# Fitting a nanobody to a helical surface of an excisionase-family protein

A helical surface that mixes hydrocarbon side chains with amides, hydroxyls and charges poses a double problem. A binder must shield the nonpolar groups from water while leaving the polar ones solvated or supplied with new partners. Here such a surface belonged to a DNA binding domain-containing protein of the excisionase family, from Alphaproteobacteria.

Target sequence: MNVFHTVEQVAERLGLHPKTVLRFIREGRLRATRVGKSYRIIASDLDAFAGVDTSAAKHSVRVTSILEVGDLDLDRAQTIATFLSTAIMSTQARPNPIQLTTAFDDAARLLKVVIIGTPADTAQLLQLTQIQLENLR

Starting nanobody (VHH) sequence: QWQLVESGGGLVQAGGSLRLSCTASGFTVSDYLMGWYRQTAGNEREWVAFISSRGMTVYADSVKGRFTISRDNAKNTVYLQMNSLKPEDTAVYYCATYDPYRPEIDSWGQGTPVTVSS

Every verdict on binding came from scoring predicted structures, so neither structures nor outcomes were measured. Residues are numbered sequentially along each chain, not by an antibody scheme. A script made each candidate by editing the current lead, the best nanobody up to that point, whose binding loops are called CDR1, CDR2 and CDR3.

## 1. L33N, F50Y and Y59R

In CDR1, L33 lay against target F83, I131, Q132 and N135, its backbone hydrogen-bonded to the last. In CDR2, F50 touched target F83 and L128, and the Y59 backbone bonded to target Q124.

The candidate was a poorer predicted binder and was set aside. It could not be placed reliably on the target. Added polarity beside nonpolar residues may have been costly, but no single edit could be blamed.

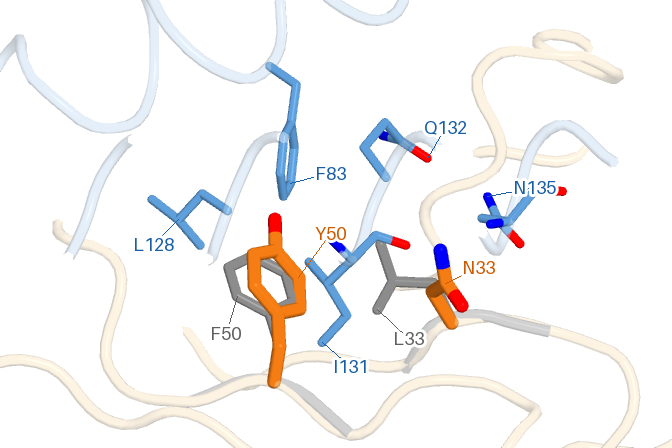
L33N and F50Y overlaid on the earlier pose near target F83, L128 and I131, with old side chains gray, new ones orange and target residues blue. Dashes in these pictures mark polar contacts in a single prediction; only those that persist from model to model count as bonds in the text.

## 2. L33I, Y59F and Y101N

These edits moved the branch point of L33 beside target F83 and I131, removed the hydroxyl of Y59 near target Q124, and shortened Y101, a CDR3 residue resting on target R76.

Together they underperformed in silico and were dropped. With no dependable pose, the effect of altered shape could not be separated from that of the lost hydroxyl or ring.

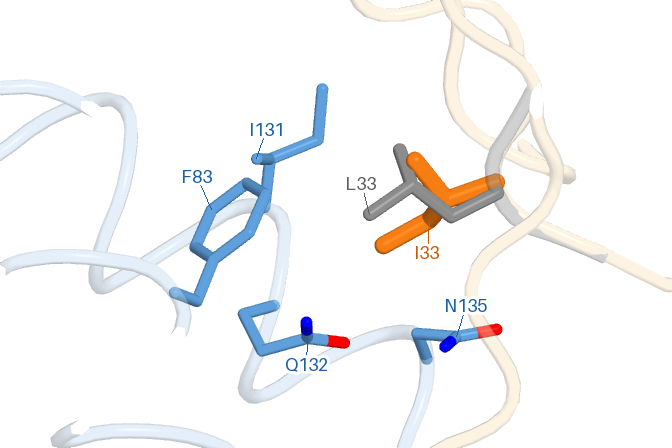
L33I superimposed on the earlier pose, with target F83, I131, Q132 and N135.

## 3. Y98S

Serine replaced Y98 of CDR3, which leaned on target F83 and made a backbone hydrogen bond to target N135.

The edit was predicted to be very harmful, and the starting design remained the current lead. No trustworthy arrangement emerged. Since serine retains the backbone groups, the missing ring was the likelier cause.

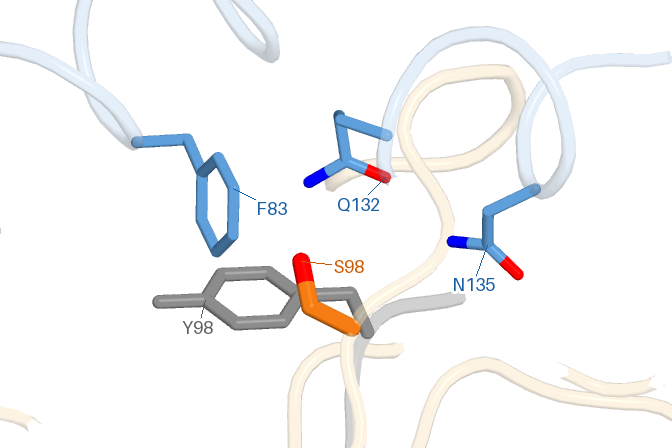
Y98S laid onto the earlier pose beside target F83, Q132 and N135.

## 4. Y32F, F50Y and R54A

Y32 in CDR1 only grazed target N135, F50 covered target F83 and L128, and R54 in CDR2 formed a salt bridge with target E134.

Editing all three gave a poorer predicted binder, which was discarded. Its placement was uncertain. Alanine cannot form a salt bridge, although either aromatic edit might also have contributed.

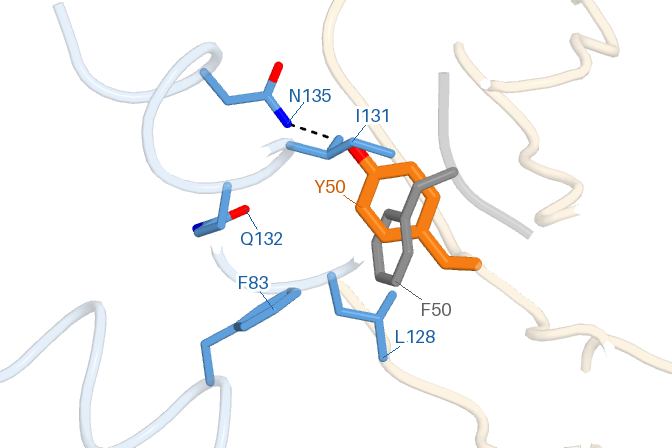
F50Y with target F83, L128, I131, Q132 and N135.

## 5. P100L

P100 in CDR3 sat against target N135 and L136. Leucine offered a larger, more flexible hydrocarbon.

This candidate underperformed the current lead in silico and went no further. It lacked a well-defined pose. Proline restricts the backbone, so its removal may have loosened a useful loop shape.

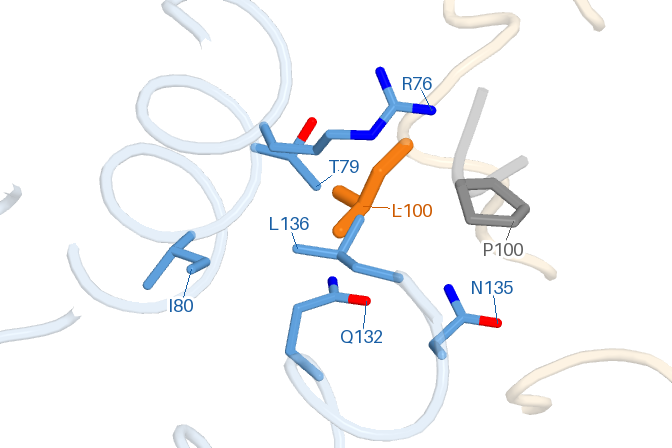
P100L overlaid on the earlier pose near target T79, N135 and L136.

## 6. S53R

S53 in CDR2, which just brushed target E134, became a long, positively charged arginine.

The modelled interface improved, making this candidate the current lead. R53 hydrogen-bonded to the backbone of target E134 and lay along target R137. The added reach apparently outweighed any repulsion between the arginines.

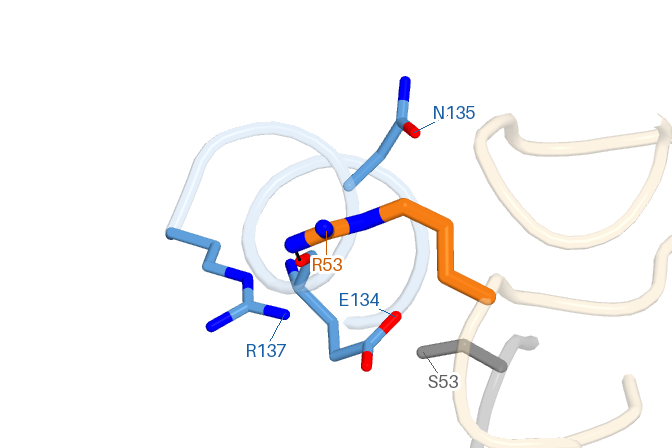
S53R beside target E134, N135 and R137.

## 7. R53S, M56S and D106L

R53S withdrew the arginine from target E134 and R137. M56 in CDR2 had only glancing contact with target Q130, I131 and E134, and D106 in CDR3 had no consistent partner.

The combination was a better predicted binder and became the current lead. S53 again brushed target E134, S56 hydrogen-bonded to that glutamate, and L106 lightly touched target T86. A compact hydroxyl plausibly suited the acidic neighbour, but this comparison could not apportion the gain.

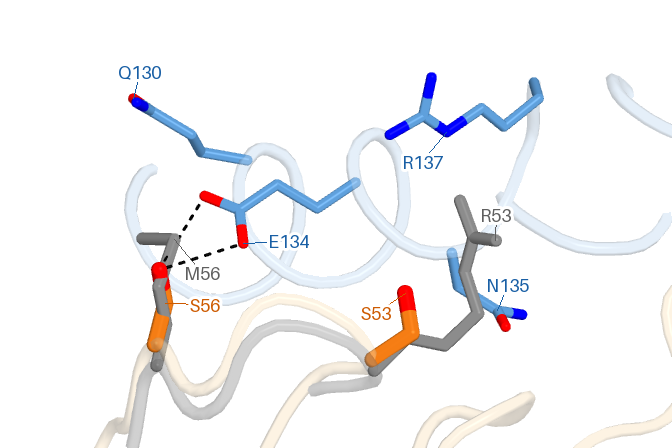
M56S and R53S with target Q130, E134, N135 and R137.

## 8. L33S

A small, polar serine replaced binder L33 amid target F83, I131, Q132 and N135.

The result was a far poorer predicted binder and was not kept. No reliable pose was found. Serine probably left bare the nonpolar surface that leucine had covered.

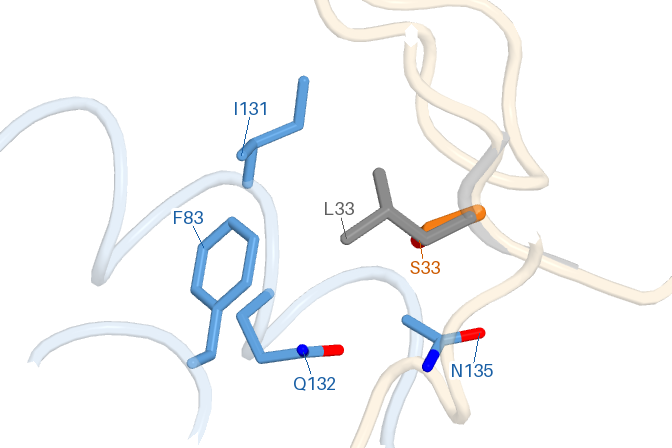
L33S placed on the earlier pose among target F83, I131, Q132 and N135.

## 9. V58T

V58 in CDR2 rested against target Q127 and I131. Threonine has nearly the same shape, with a hydroxyl in place of a methyl.

The candidate underperformed severely in silico, leaving the current lead unchanged. Its pose was unresolved, but the similarity in size suggested a penalty for burying an unpartnered hydroxyl.

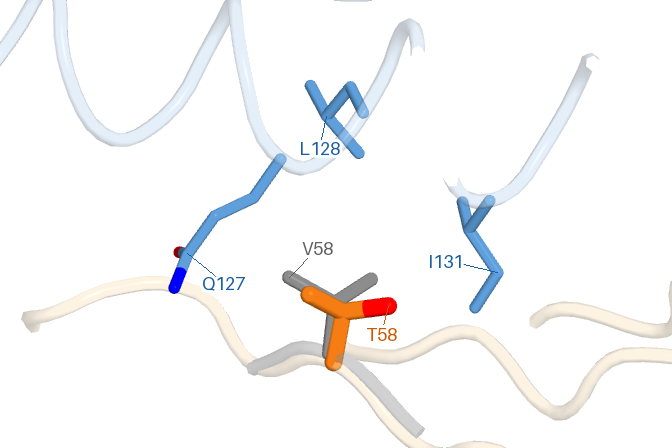
V58T superimposed on the earlier pose beside target Q127, L128 and I131.

## 10. Y98A

Binder Y98, still lying against target F83, was cut back to alanine.

The modelled interface deteriorated sharply, so tyrosine stayed. A98 scarcely reached target F83 and Q132. As with serine, the side chain seemed too short to stand in for the ring.

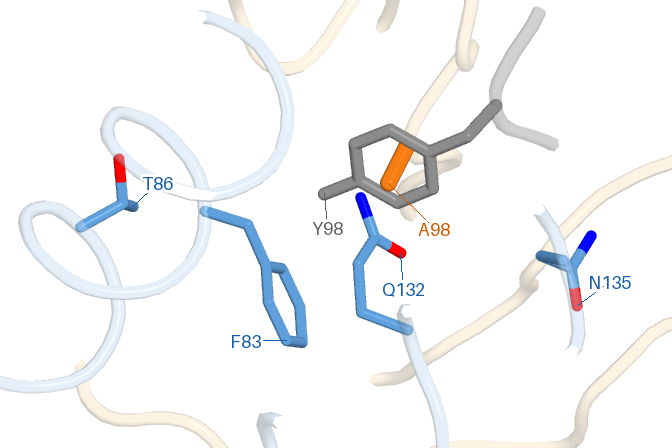
Y98A with target F83, T86, Q132 and N135.

## 11. R102G

R102 in CDR3 made no lasting contact with the target. Glycine removed its side chain and charge.

This candidate outperformed the current lead in silico and replaced it. G102 had no steady partner either, but binder I105 now met target Q78 and T79, and framework E46 met target S90. The benefit was probably indirect, with glycine letting the loop settle differently.

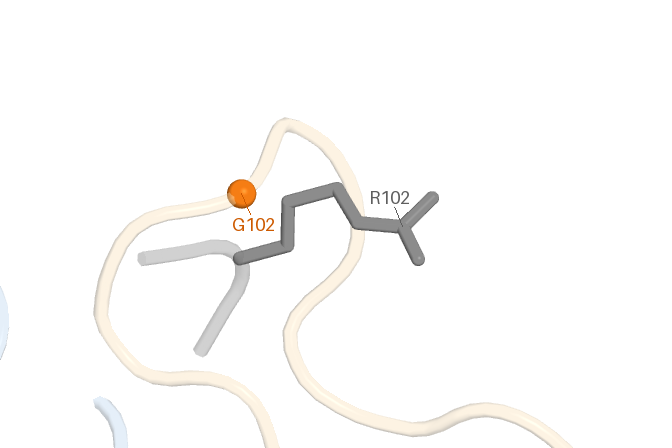
R102G, with no target residue near enough to be drawn.

## 12. F50L

Leucine replaced the ring of binder F50, which spanned target F83 and L128.

Predicted to be strongly harmful, the edit was rejected. L50 touched target F83 and I131, and the nanobody shifted. New contacts formed, but binder L33, Y37 and E44 parted from target Q132, T86 and M89, respectively. Hydrophobicity alone seemed insufficient to seat the binder as phenylalanine had.

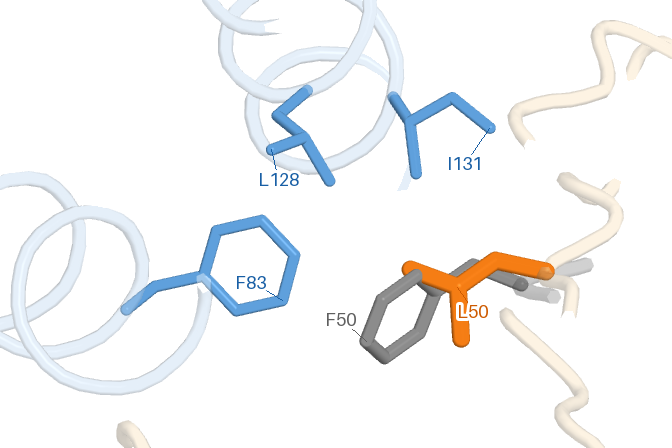
F50L against target F83, L128 and I131.

## 13. L106D

Binder L106, in marginal contact with target T86, reverted to aspartate.

The modelled interface deteriorated, and leucine was retained. D106 found no stable partner. Binder Y98 and I105 lost their respective contacts with target T79 and Q78, while target S90 passed from binder E46 to E44. The reversal isolated a benefit of leucine, perhaps in positioning CDR3.

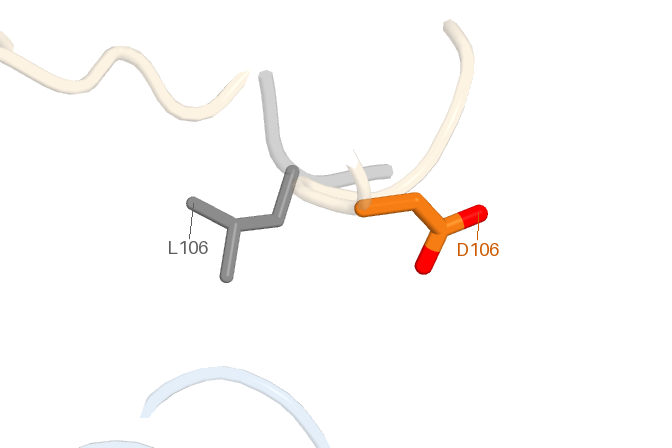
L106D with the old binder laid onto the new pose and no target residue within drawing range.

## 14. Y59L

Binder Y59, by now only skimming target Q124, was changed to leucine.

This made a much poorer predicted binder, which was abandoned. The L59 backbone hydrogen-bonded to target Q124 and further backbone bonds appeared, but binder Y37, E46 and S56 lost their packing against target T86, S90 and I131, respectively. Tyrosine may have supported the shape of the binding face.

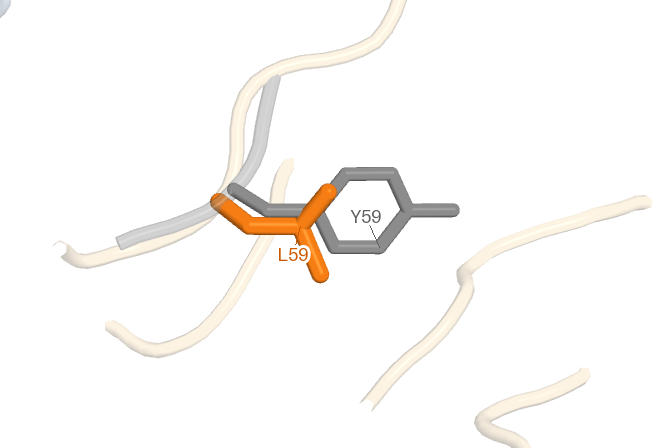
L59 and Y59 in the edit Y59L, with no target residue close enough to show.

## 15. L33H

Histidine put a polar ring where binder L33 had nestled among target F83, I131, Q132 and N135.

In silico the candidate underperformed by a wide margin, and leucine stayed. No credible pose emerged. Since serine had also fared badly, the site appeared to favor leucine's combination of shape and nonpolar character.

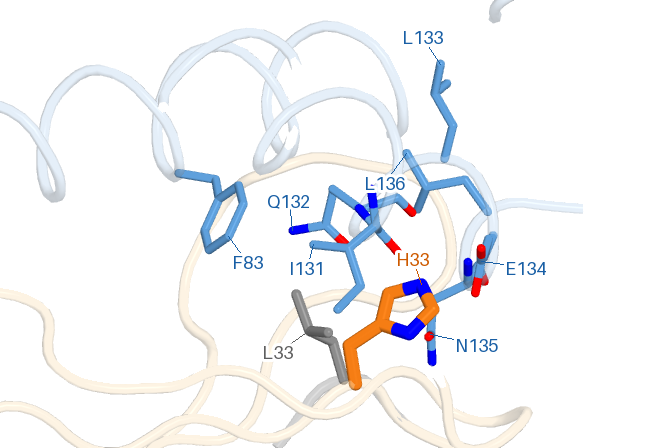
L33H overlaid on the earlier pose near target F83, I131, Q132 and N135.

## 16. Y98H

Binder Y98, now bridging target T79 and F83, gave way to a smaller, more polar aromatic residue.

The edit was predicted to be highly harmful and was not adopted. H98 kept contact with target F83 but not T79, and binder P100 left target L136, among other rearrangements. Like serine and alanine, histidine probably lacked the necessary reach.

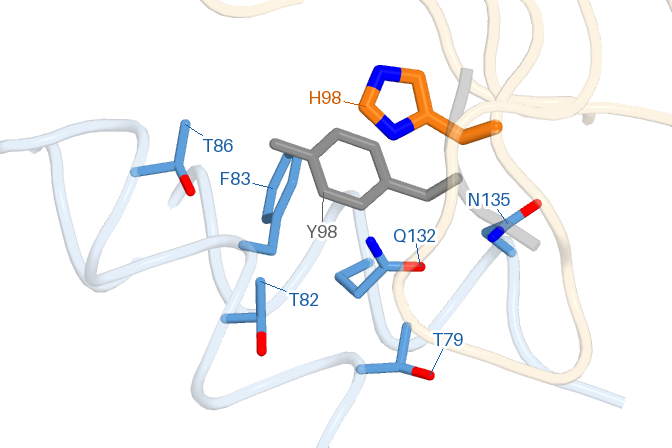
Y98H beside target T79, T82, F83 and T86.

## 17. Y59S

Serine removed the ring of binder Y59, which had only faint contact with target Q124.

The modelled interface deteriorated greatly, and the current lead stood. S59 touched target Q124 just as faintly, so local contacts did not explain the result. CDR3 contacts changed, including loss of the hydrogen bond from binder Y101 to target R76, again suggesting an indirect structural role for Y59.

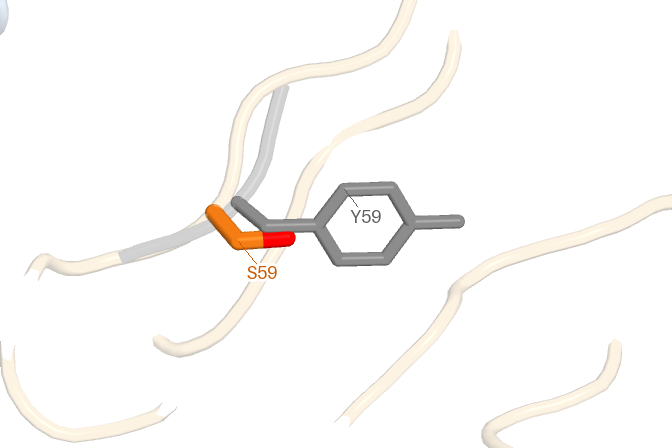
Y59S, with no target residue close enough to appear.

## The resulting design and what the target favors

Candidate 11 was the best overall and a far better predicted binder than the starting nanobody. It carried M56S, R102G and D106L.

Final sequence: QWQLVESGGGLVQAGGSLRLSCTASGFTVSDYLMGWYRQTAGNEREWVAFISSRGSTVYADSVKGRFTISRDNAKNTVYLQMNSLKPEDTAVYYCATYDPYGPEILSWGQGTPVTVSS

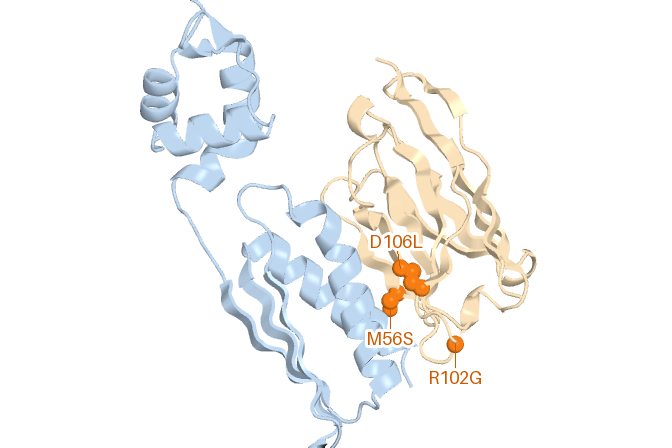
The whole final complex, with the target pale blue, the binder pale orange and side chains that differ from the start as orange spheres.

The predictions favored a closely fitted nonpolar centre over target F83, L128 and I131. On the binder this meant leucine at 33, phenylalanine at 50, valine at 58 and tyrosine at 98. Framework W47 and CDR3 I105 extended the contact surface, although neither was tested.

Around that centre, the favored design placed binder S52, S56 and R54 at target E134, and binder Y101 at target R76, though no edit isolated these polar partners. Single edits in CDR3 supported proline at 100, glycine over arginine at 102, and leucine over aspartate at 106.

The predictions argued against shrinking the central side chains or making them more polar, even at constant size. They also disfavored trading the binder's Y59 for a smaller, nonaromatic residue, however little it touched the target.